# Substitutions in a minibinder against a Sarcina metallo-beta-lactamase superfamily protein

The surface this binder covers mixes aromatic side chains with patches of acidic ones, spread over loops and helices. It belongs to a metallo-beta-lactamase superfamily protein from an unclassified Sarcina.

Target sequence: MKRIGEHTWIFPLESEKDRPNLGYIRGDRMAVAVDAGHSSSHVEDFYRALGAEMLPLPDLTVITHWHWDHTFGMHAVHGRTLARPETNAHLEEILYRMKNDPGFSKKFLNSDVCIRKEYAGGVPLAVVLSDEEIKKDTVLDIGGVHLHLCYAESPHTEDALMVYVPEDRVVFVGDAQLGEFPTWRMDYDKLHLLAGQIREMDVKTVIDGHWRPYTKEEYLDELY

Starting binder, 63 residues: MDDAAFFAVGRKKRVNRLNRRVMKKLDRRGQPEASEALNRRFLAVMRHGDIEAFQRLLERLLR

Computed backbone of the complex, before any changes:
């Protein structure tokens, strides 16, 4: 675990397995994770690292967007899961493909070197929807710490959600600033709206899925 | 759809970030045509290209 603030940690990314940063926020009443990772193996490694720091397992896991590197660990997390309705709609489509398109699951597991490394040794592939849906911008009080679950203006995916922690001046953005999936074209109008959202937040640290922690200034510089 | 390229999302996310940094560097040097050419190449690689080779090219250009 890497400590980011008084109440905030990350389980650092692992690029060779396409594993994003996983967030962890602890309040007096509960602990909350940000994203469920790439597989049950990712979740197991994350929880082992929590145990080494004497930190409790998460009571809630909040999902930033539907991509498999953030959601395919969801079946293995402790406690309850929260995601946008749009996130669950994408996961539902994947489940439909797994049930009704012969070879879809095998194709996923064998198509990319990072996925093959993640699932090596018979790690199970399972997709689930979240237990609950975040239907609008929401504030959770987890005991002296507040999580602002914010719908993001994202060029990357339609279902993007940010987790803003005012007390630690941290925001988790998932992959919100990246080019449109699956074309990777940039929608600069949306990118500038995202930059506006970040500017209005009282943050010093921005955590995205696949890079080292940014300062607010470094992150905003990436949005031009 | 090219499944390998489609499912390589983490690597593509990293390459997208690097590509934008090289584009920004070229723009700041007064080379917007080179920046545009790089972006066209980036988009082609994202569809059906060698992501690892392009990443290494971008890393060299950032040095």

All structures and outcomes here are computed, and none has been measured. Each step makes substitutions in the running best binder and is judged against it.

1. Binder Arg20 lies against target Met186 and hydrogen-bonds to the Glu222 backbone, while binder Leu43 rests on target Trp184 and Arg185. How does Arg20→Leu + Leu43→Phe alter the way the binder recognises the target? Result: Predicted recognition worsens sharply. No reliable binding position emerges, so contacts cannot show which substitution is responsible.

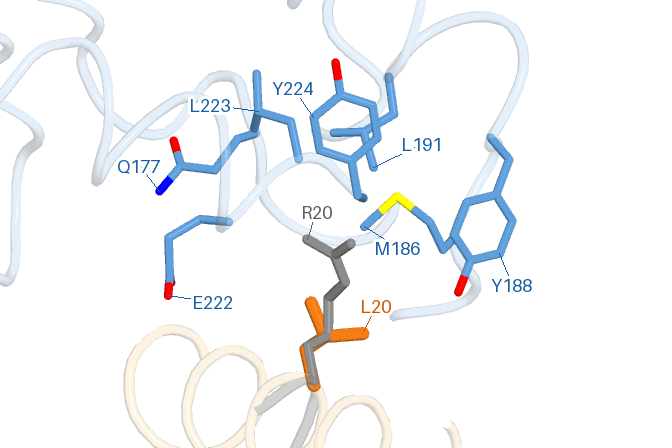
Arg20→Leu overlaid on the earlier pose, with the old side chain gray, the new one orange and target residues, including Met186 and Glu222, blue. Throughout, dashed lines are the polar contacts of just the one model drawn; the discussion ignores those that don't recur across predictions.

2. Met23, in the binder's first helix, has no steady target contact. Can the Met23→Val variant out-bind the running best? Result: Yes, it is predicted to, and it becomes the running best. Val23 makes no steady contact either, so the effect is probably indirect. Binder Lys13 gains a salt bridge to target Asp18, though some other contacts are lost.

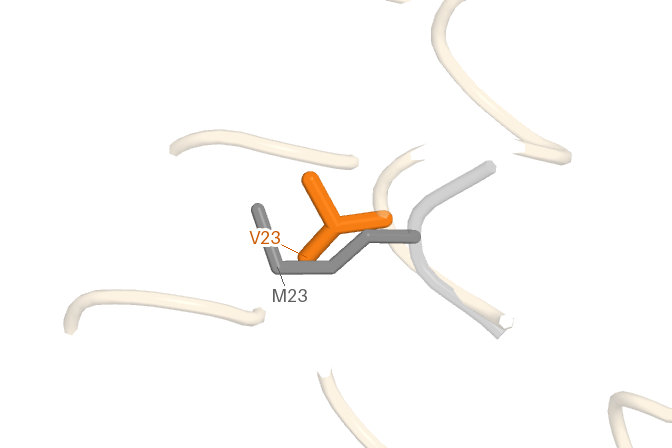
Met23→Val, with no target residue close enough to draw.

3. Phe7, in the binder's opening loop, grazes target Ser111, and the backbone of binder Gly10 hydrogen-bonds to target Asp112. Is the Phe7→Glu + Gly10→Arg variant a stronger binder than the running best? Result: No, it is modelled as far weaker. It cannot be placed confidently, leaving no contacts to interpret.

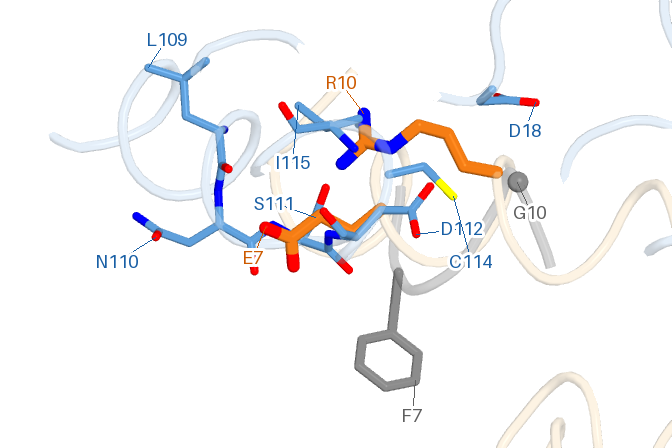
Phe7→Glu + Gly10→Arg overlaid on the earlier pose, near target Ser111 and Asp112.

4. Binder Gly10 meets target Asp112 from near the start of the first helix. How does Gly10→Arg alone alter recognition? Result: Computed recognition worsens greatly, again without a dependable pose. Glycine has no side chain, and a long one may be hard to accommodate so close to the target.

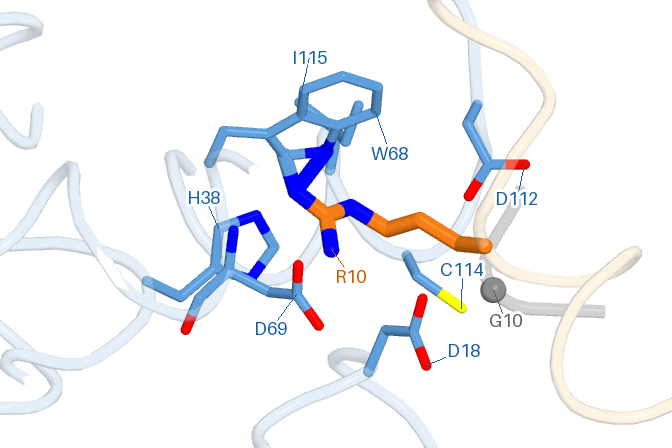
Gly10→Arg near target Asp18, Asp112 and Cys114.

5. Binder Phe7 has only its light touch on target Ser111. Can the Phe7→Glu variant out-bind the running best? Result: No, it falls far short in the prediction. Glu7 brushes target Ser111 and Asp112, and binder Lys13 loses its bonds to target Asp18 and His210. Repulsion from Asp112 is possible, but such faint contact does not explain so large a drop.

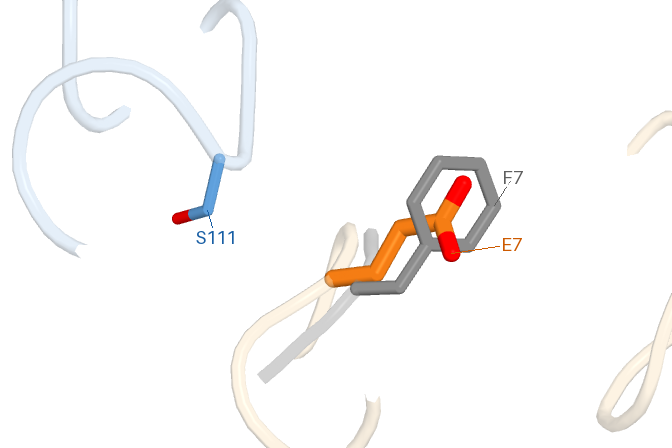
Phe7→Glu beside target Ser111.

6. Binder Met1 rests on target Trp66 and bonds through its backbone to Arg97, while binder Phe7 skims target Ser111. Is the Met1→Tyr + Phe7→Gly variant a stronger binder? Result: No, it is predicted to be much weaker. Tyr1 keeps target Trp66 and hydrogen-bonds to His90, and Gly7 grazes target Ser111 and Asp112. Binder Asp3 loses its salt bridges to target Arg97 and Lys107, suggesting that the opening loop shifts.

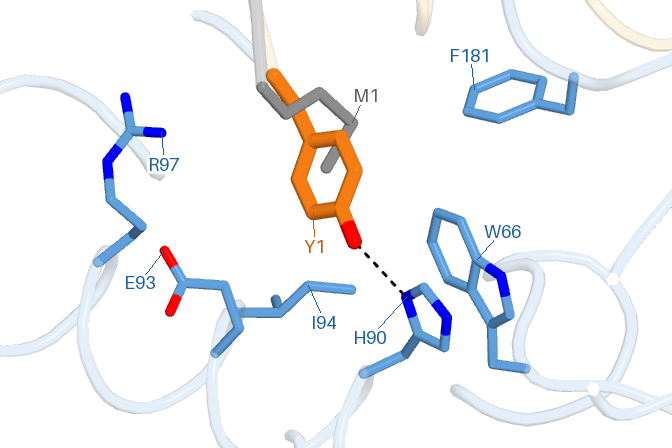
Met1→Tyr near target Trp66, His90 and Arg97.

7. In the binder's second helix, Phe42 leans on target Trp184 and Leu43 on target Arg185. How does Phe42→Leu + Leu43→Val alter recognition? Result: Modelled recognition becomes far worse. Val43 still reaches Arg185, but Leu42 hardly meets Trp184, which also loses binder Val9. Poorer cover of this tryptophan is a plausible cause, though neither substitution is tested alone.

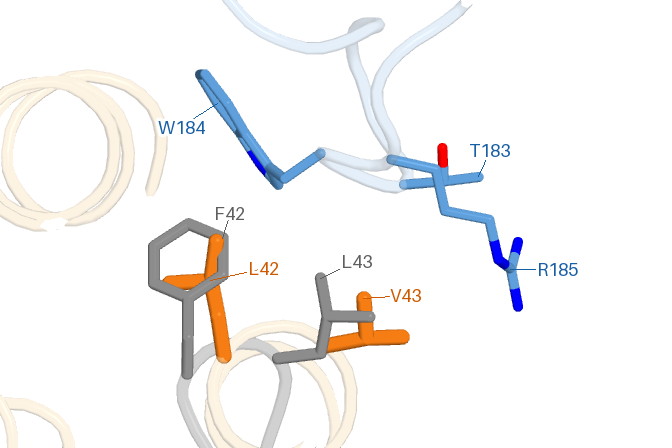
Phe42→Leu + Leu43→Val beside target Trp184 and Arg185.

8. Binder Val9 sits against target Trp68 and Trp184. Binder Asn16 also touches Trp184 and hydrogen-bonds to the target's Gly179 backbone. Can Val9→Thr + Asn16→Gly out-bind the running best? Result: No, its predicted binding falls short. Thr9 contacts target His67 and Trp68, and Gly16 holds nothing steadily. Both positions let go of Trp184, and glycine may also loosen the helix.

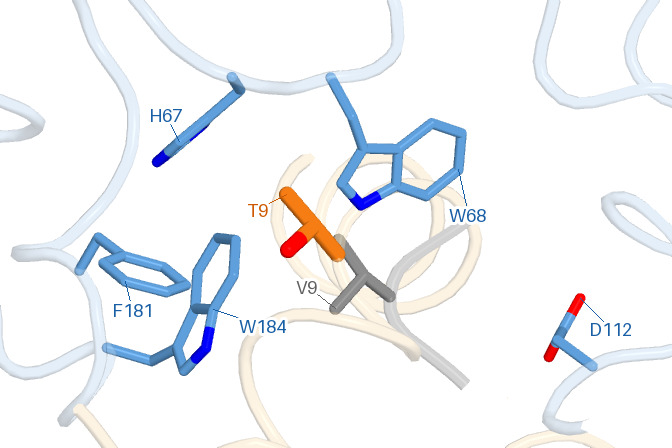
Val9→Thr among target His67, Trp68 and Trp184.

9. Binder Phe6 nestles among target Trp68, Phe104 and Phe108, while binder Val23 has no steady partner. Is the Phe6→Trp + Val23→Met variant a stronger binder? Result: No, it is computed to be weaker. Trp6 keeps target Trp68 but trades both phenylalanines for Phe181, and Met23 grazes target Tyr188. The larger ring may fit poorly, although undoing step 2 could also account for the loss.

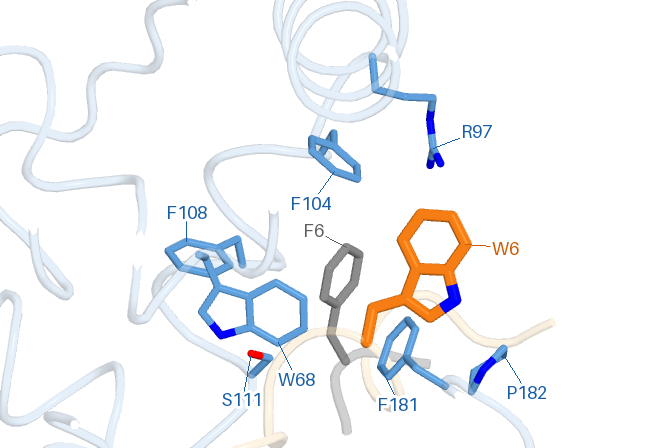
Phe6→Trp near target Trp68, Phe104, Phe108 and Phe181.

10. Binder Phe6 occupies that same aromatic cluster. How does Phe6→His alter recognition? Result: Predicted recognition worsens greatly. His6 leaves the cluster for target Phe181 and Pro182. Like tryptophan, histidine carries a polar ring nitrogen, so the pocket seems to prefer phenylalanine's shape and wholly nonpolar ring.

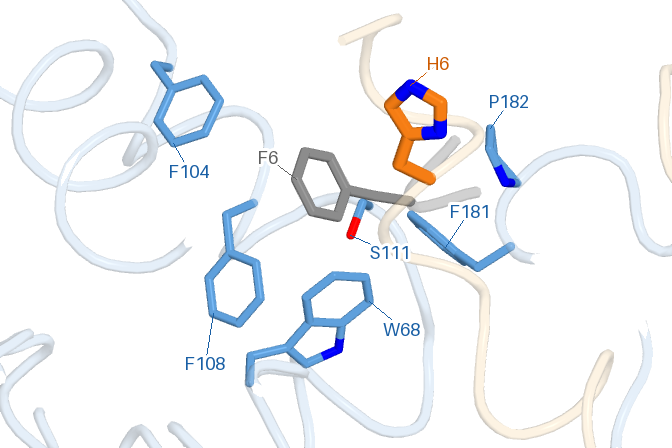
Phe6→His near target Trp68, Phe108, Phe181 and Pro182.

11. Binder Ala8 shares a backbone hydrogen bond with target Ser111, and Asn39, in the binder's second helix, has no steady contact. Can Ala8→Asn + Asn39→Asp out-bind the running best? Result: Yes, in the prediction it can, and both substitutions are carried forward. Asn8 keeps the backbone bond, and Asp39 just reaches target Tyr188. Binder Arg20 settles against Tyr188 and releases the target's Glu222 backbone, while binder Lys24 gains a salt bridge to Glu222. These rearrangements may explain the gain, which cannot be assigned to either substitution.

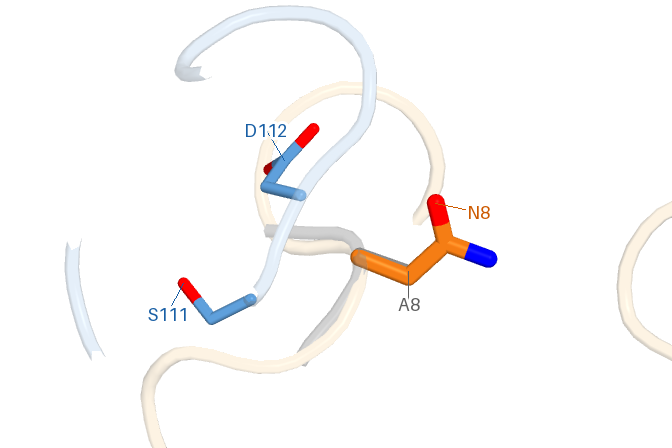
Ala8→Asn beside target Ser111 and Asp112.

12. Binder Gly10 still bonds to target Asp112, and Ile51, in the binder's third helix, has no lasting target contact. Is the Gly10→Arg + Ile51→His variant a stronger binder? Result: No, it is modelled as weaker. His51 gains no partner. Arg10 bonds to the target's Ser15 backbone and touches Asp18 and Cys114, but binder Asn8 swaps target Ser111 for Asp112, and binder Lys13 loses its salt bridge to target Asp175. Accommodating arginine may cost more than it returns.

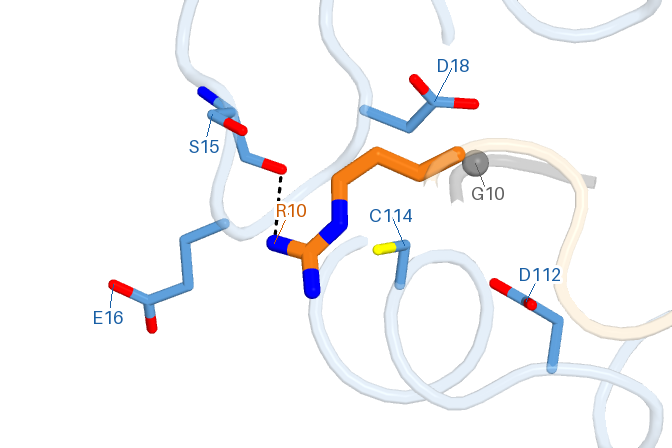
Gly10→Arg near target Ser15, Asp18 and Cys114.

13. Binder Gly10 holds target Asp112, and binder Asn16 engages target Gly179 and Trp184. How does Gly10→Arg + Asn16→Ser alter recognition? Result: Computed recognition worsens. Arg10 again reaches target Ser15, with the same changes at binder Asn8 and Lys13, while the shorter Ser16 only skims Gly179 and Trp184. Either substitution could contribute.

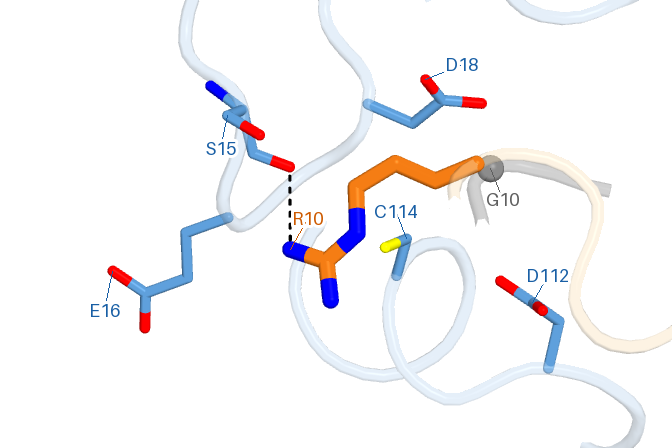
Gly10→Arg with target Ser15, Asp18 and Asp112.

14. Binder Phe7 now rests on target Ser111. Binder Val9 touches target Trp68 and Trp184 and bonds through its backbone to Asp112. Can Phe7→Glu + Val9→Ser out-bind the running best? Result: No, the prediction is a tie, and the running best stays. Glu7 brushes Ser111 and Asp112, while Ser9 keeps Trp68 and Asp112 but loses Trp184. The contacts do not explain the contrast with step 5. Ser9 or the substitutions from step 11 may make glutamate tolerable.

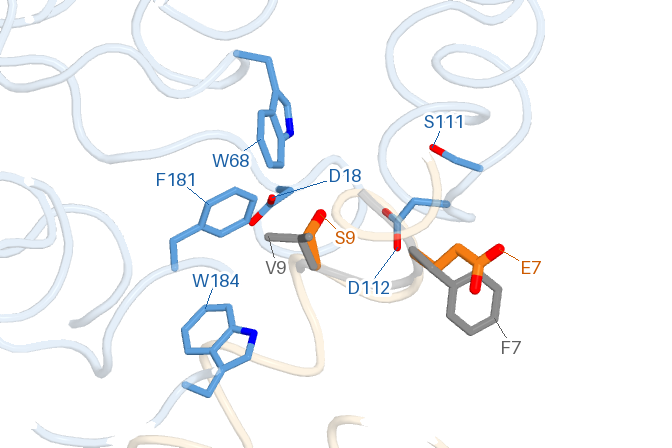
Phe7→Glu + Val9→Ser near target Trp68, Ser111 and Asp112.

15. Binder Arg20 lies along target Met186, Tyr188 and Tyr224, hydrogen-bonding to Tyr188. Leu57, in the binder's third helix, has no steady contact. Is the Arg20→Leu + Leu57→His variant a stronger binder? Result: No, it is expected to be weaker. Leu20 touches target Met186, Tyr188 and Leu191 but cannot supply the hydrogen bond, and binder Lys24 loses its salt bridge to target Glu222. These losses may matter, though His57, still without a target partner, could disturb the binder's fold.

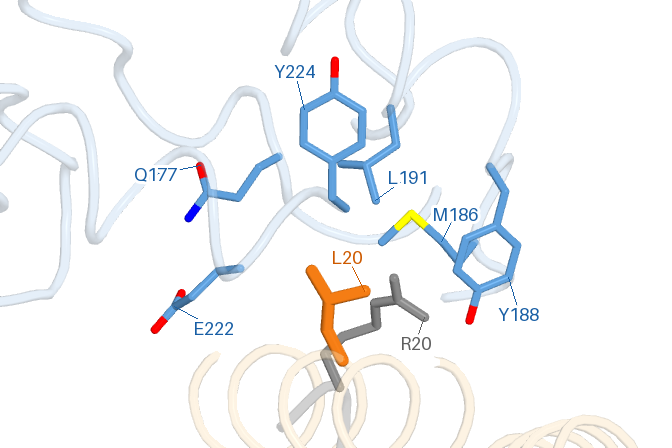
Arg20→Leu near target Met186, Tyr188 and Leu191.

16. Binder Val9 spans target Trp68 and Trp184, and binder Arg20 covers the patch around target Tyr188. How does Val9→Ser + Arg20→Leu alter recognition? Result: Predicted recognition worsens. Ser9 loses Trp184, Leu20 touches only target Leu191, and binder Lys24 again loses its bridge to target Glu222. Since Ser9 appears in a tie and Leu20 only in losses, leucine is the likelier cause, though it is never isolated.

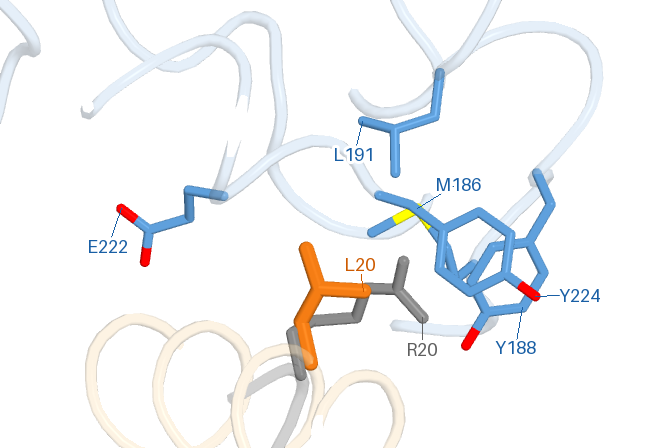
Arg20→Leu with target Tyr188, Leu191 and Glu222.

The overall best comes from step 11 and carries Ala8→Asn + Met23→Val + Asn39→Asp. It is predicted to bind far better than the start, with a confidently modelled interface.

Final binder: MDDAAFFNVGRKKRVNRLNRRVVKKLDRRGQPEASEALDRRFLAVMRHGDIEAFQRLLERLLR

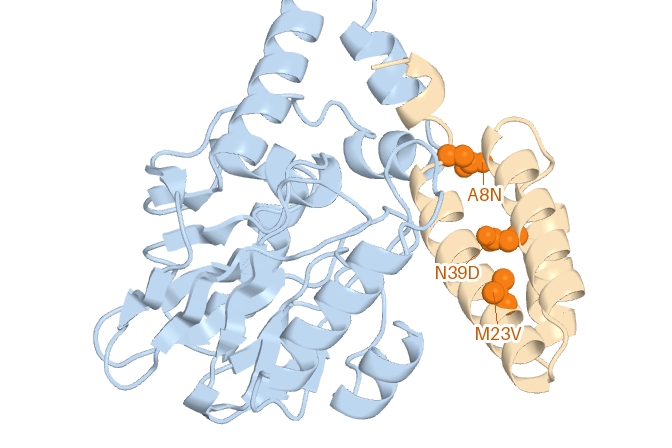
The final complex, with the target pale blue, the binder pale orange and the substituted side chains as orange spheres.

The predictions favor a first helix that offers positive charges to the target's acids. Binder Lys13 pairs with target Asp18, Asp69 and Asp175, and binder Arg17 with target Asp208. Binder Arg21, Lys24 and Arg28 meet the target's Asp221 and Glu222 patch. These roles rest on modelled contacts alone, since none of those residues is substituted.

They also favor well-covered target aromatics: binder Phe6 against Trp68, Phe104 and Phe108, binder Asn16 and Phe42 against Trp184, and binder Arg20 against Tyr188. They argue against histidine at binder position 6 and arginine in place of Gly10, and, on paired evidence only, against smaller side chains at 16, 20 and 42. Glutamate at position 7 is risky and depends on context. The predicted gains come from side chains at the margins, with the main interface residues left in place.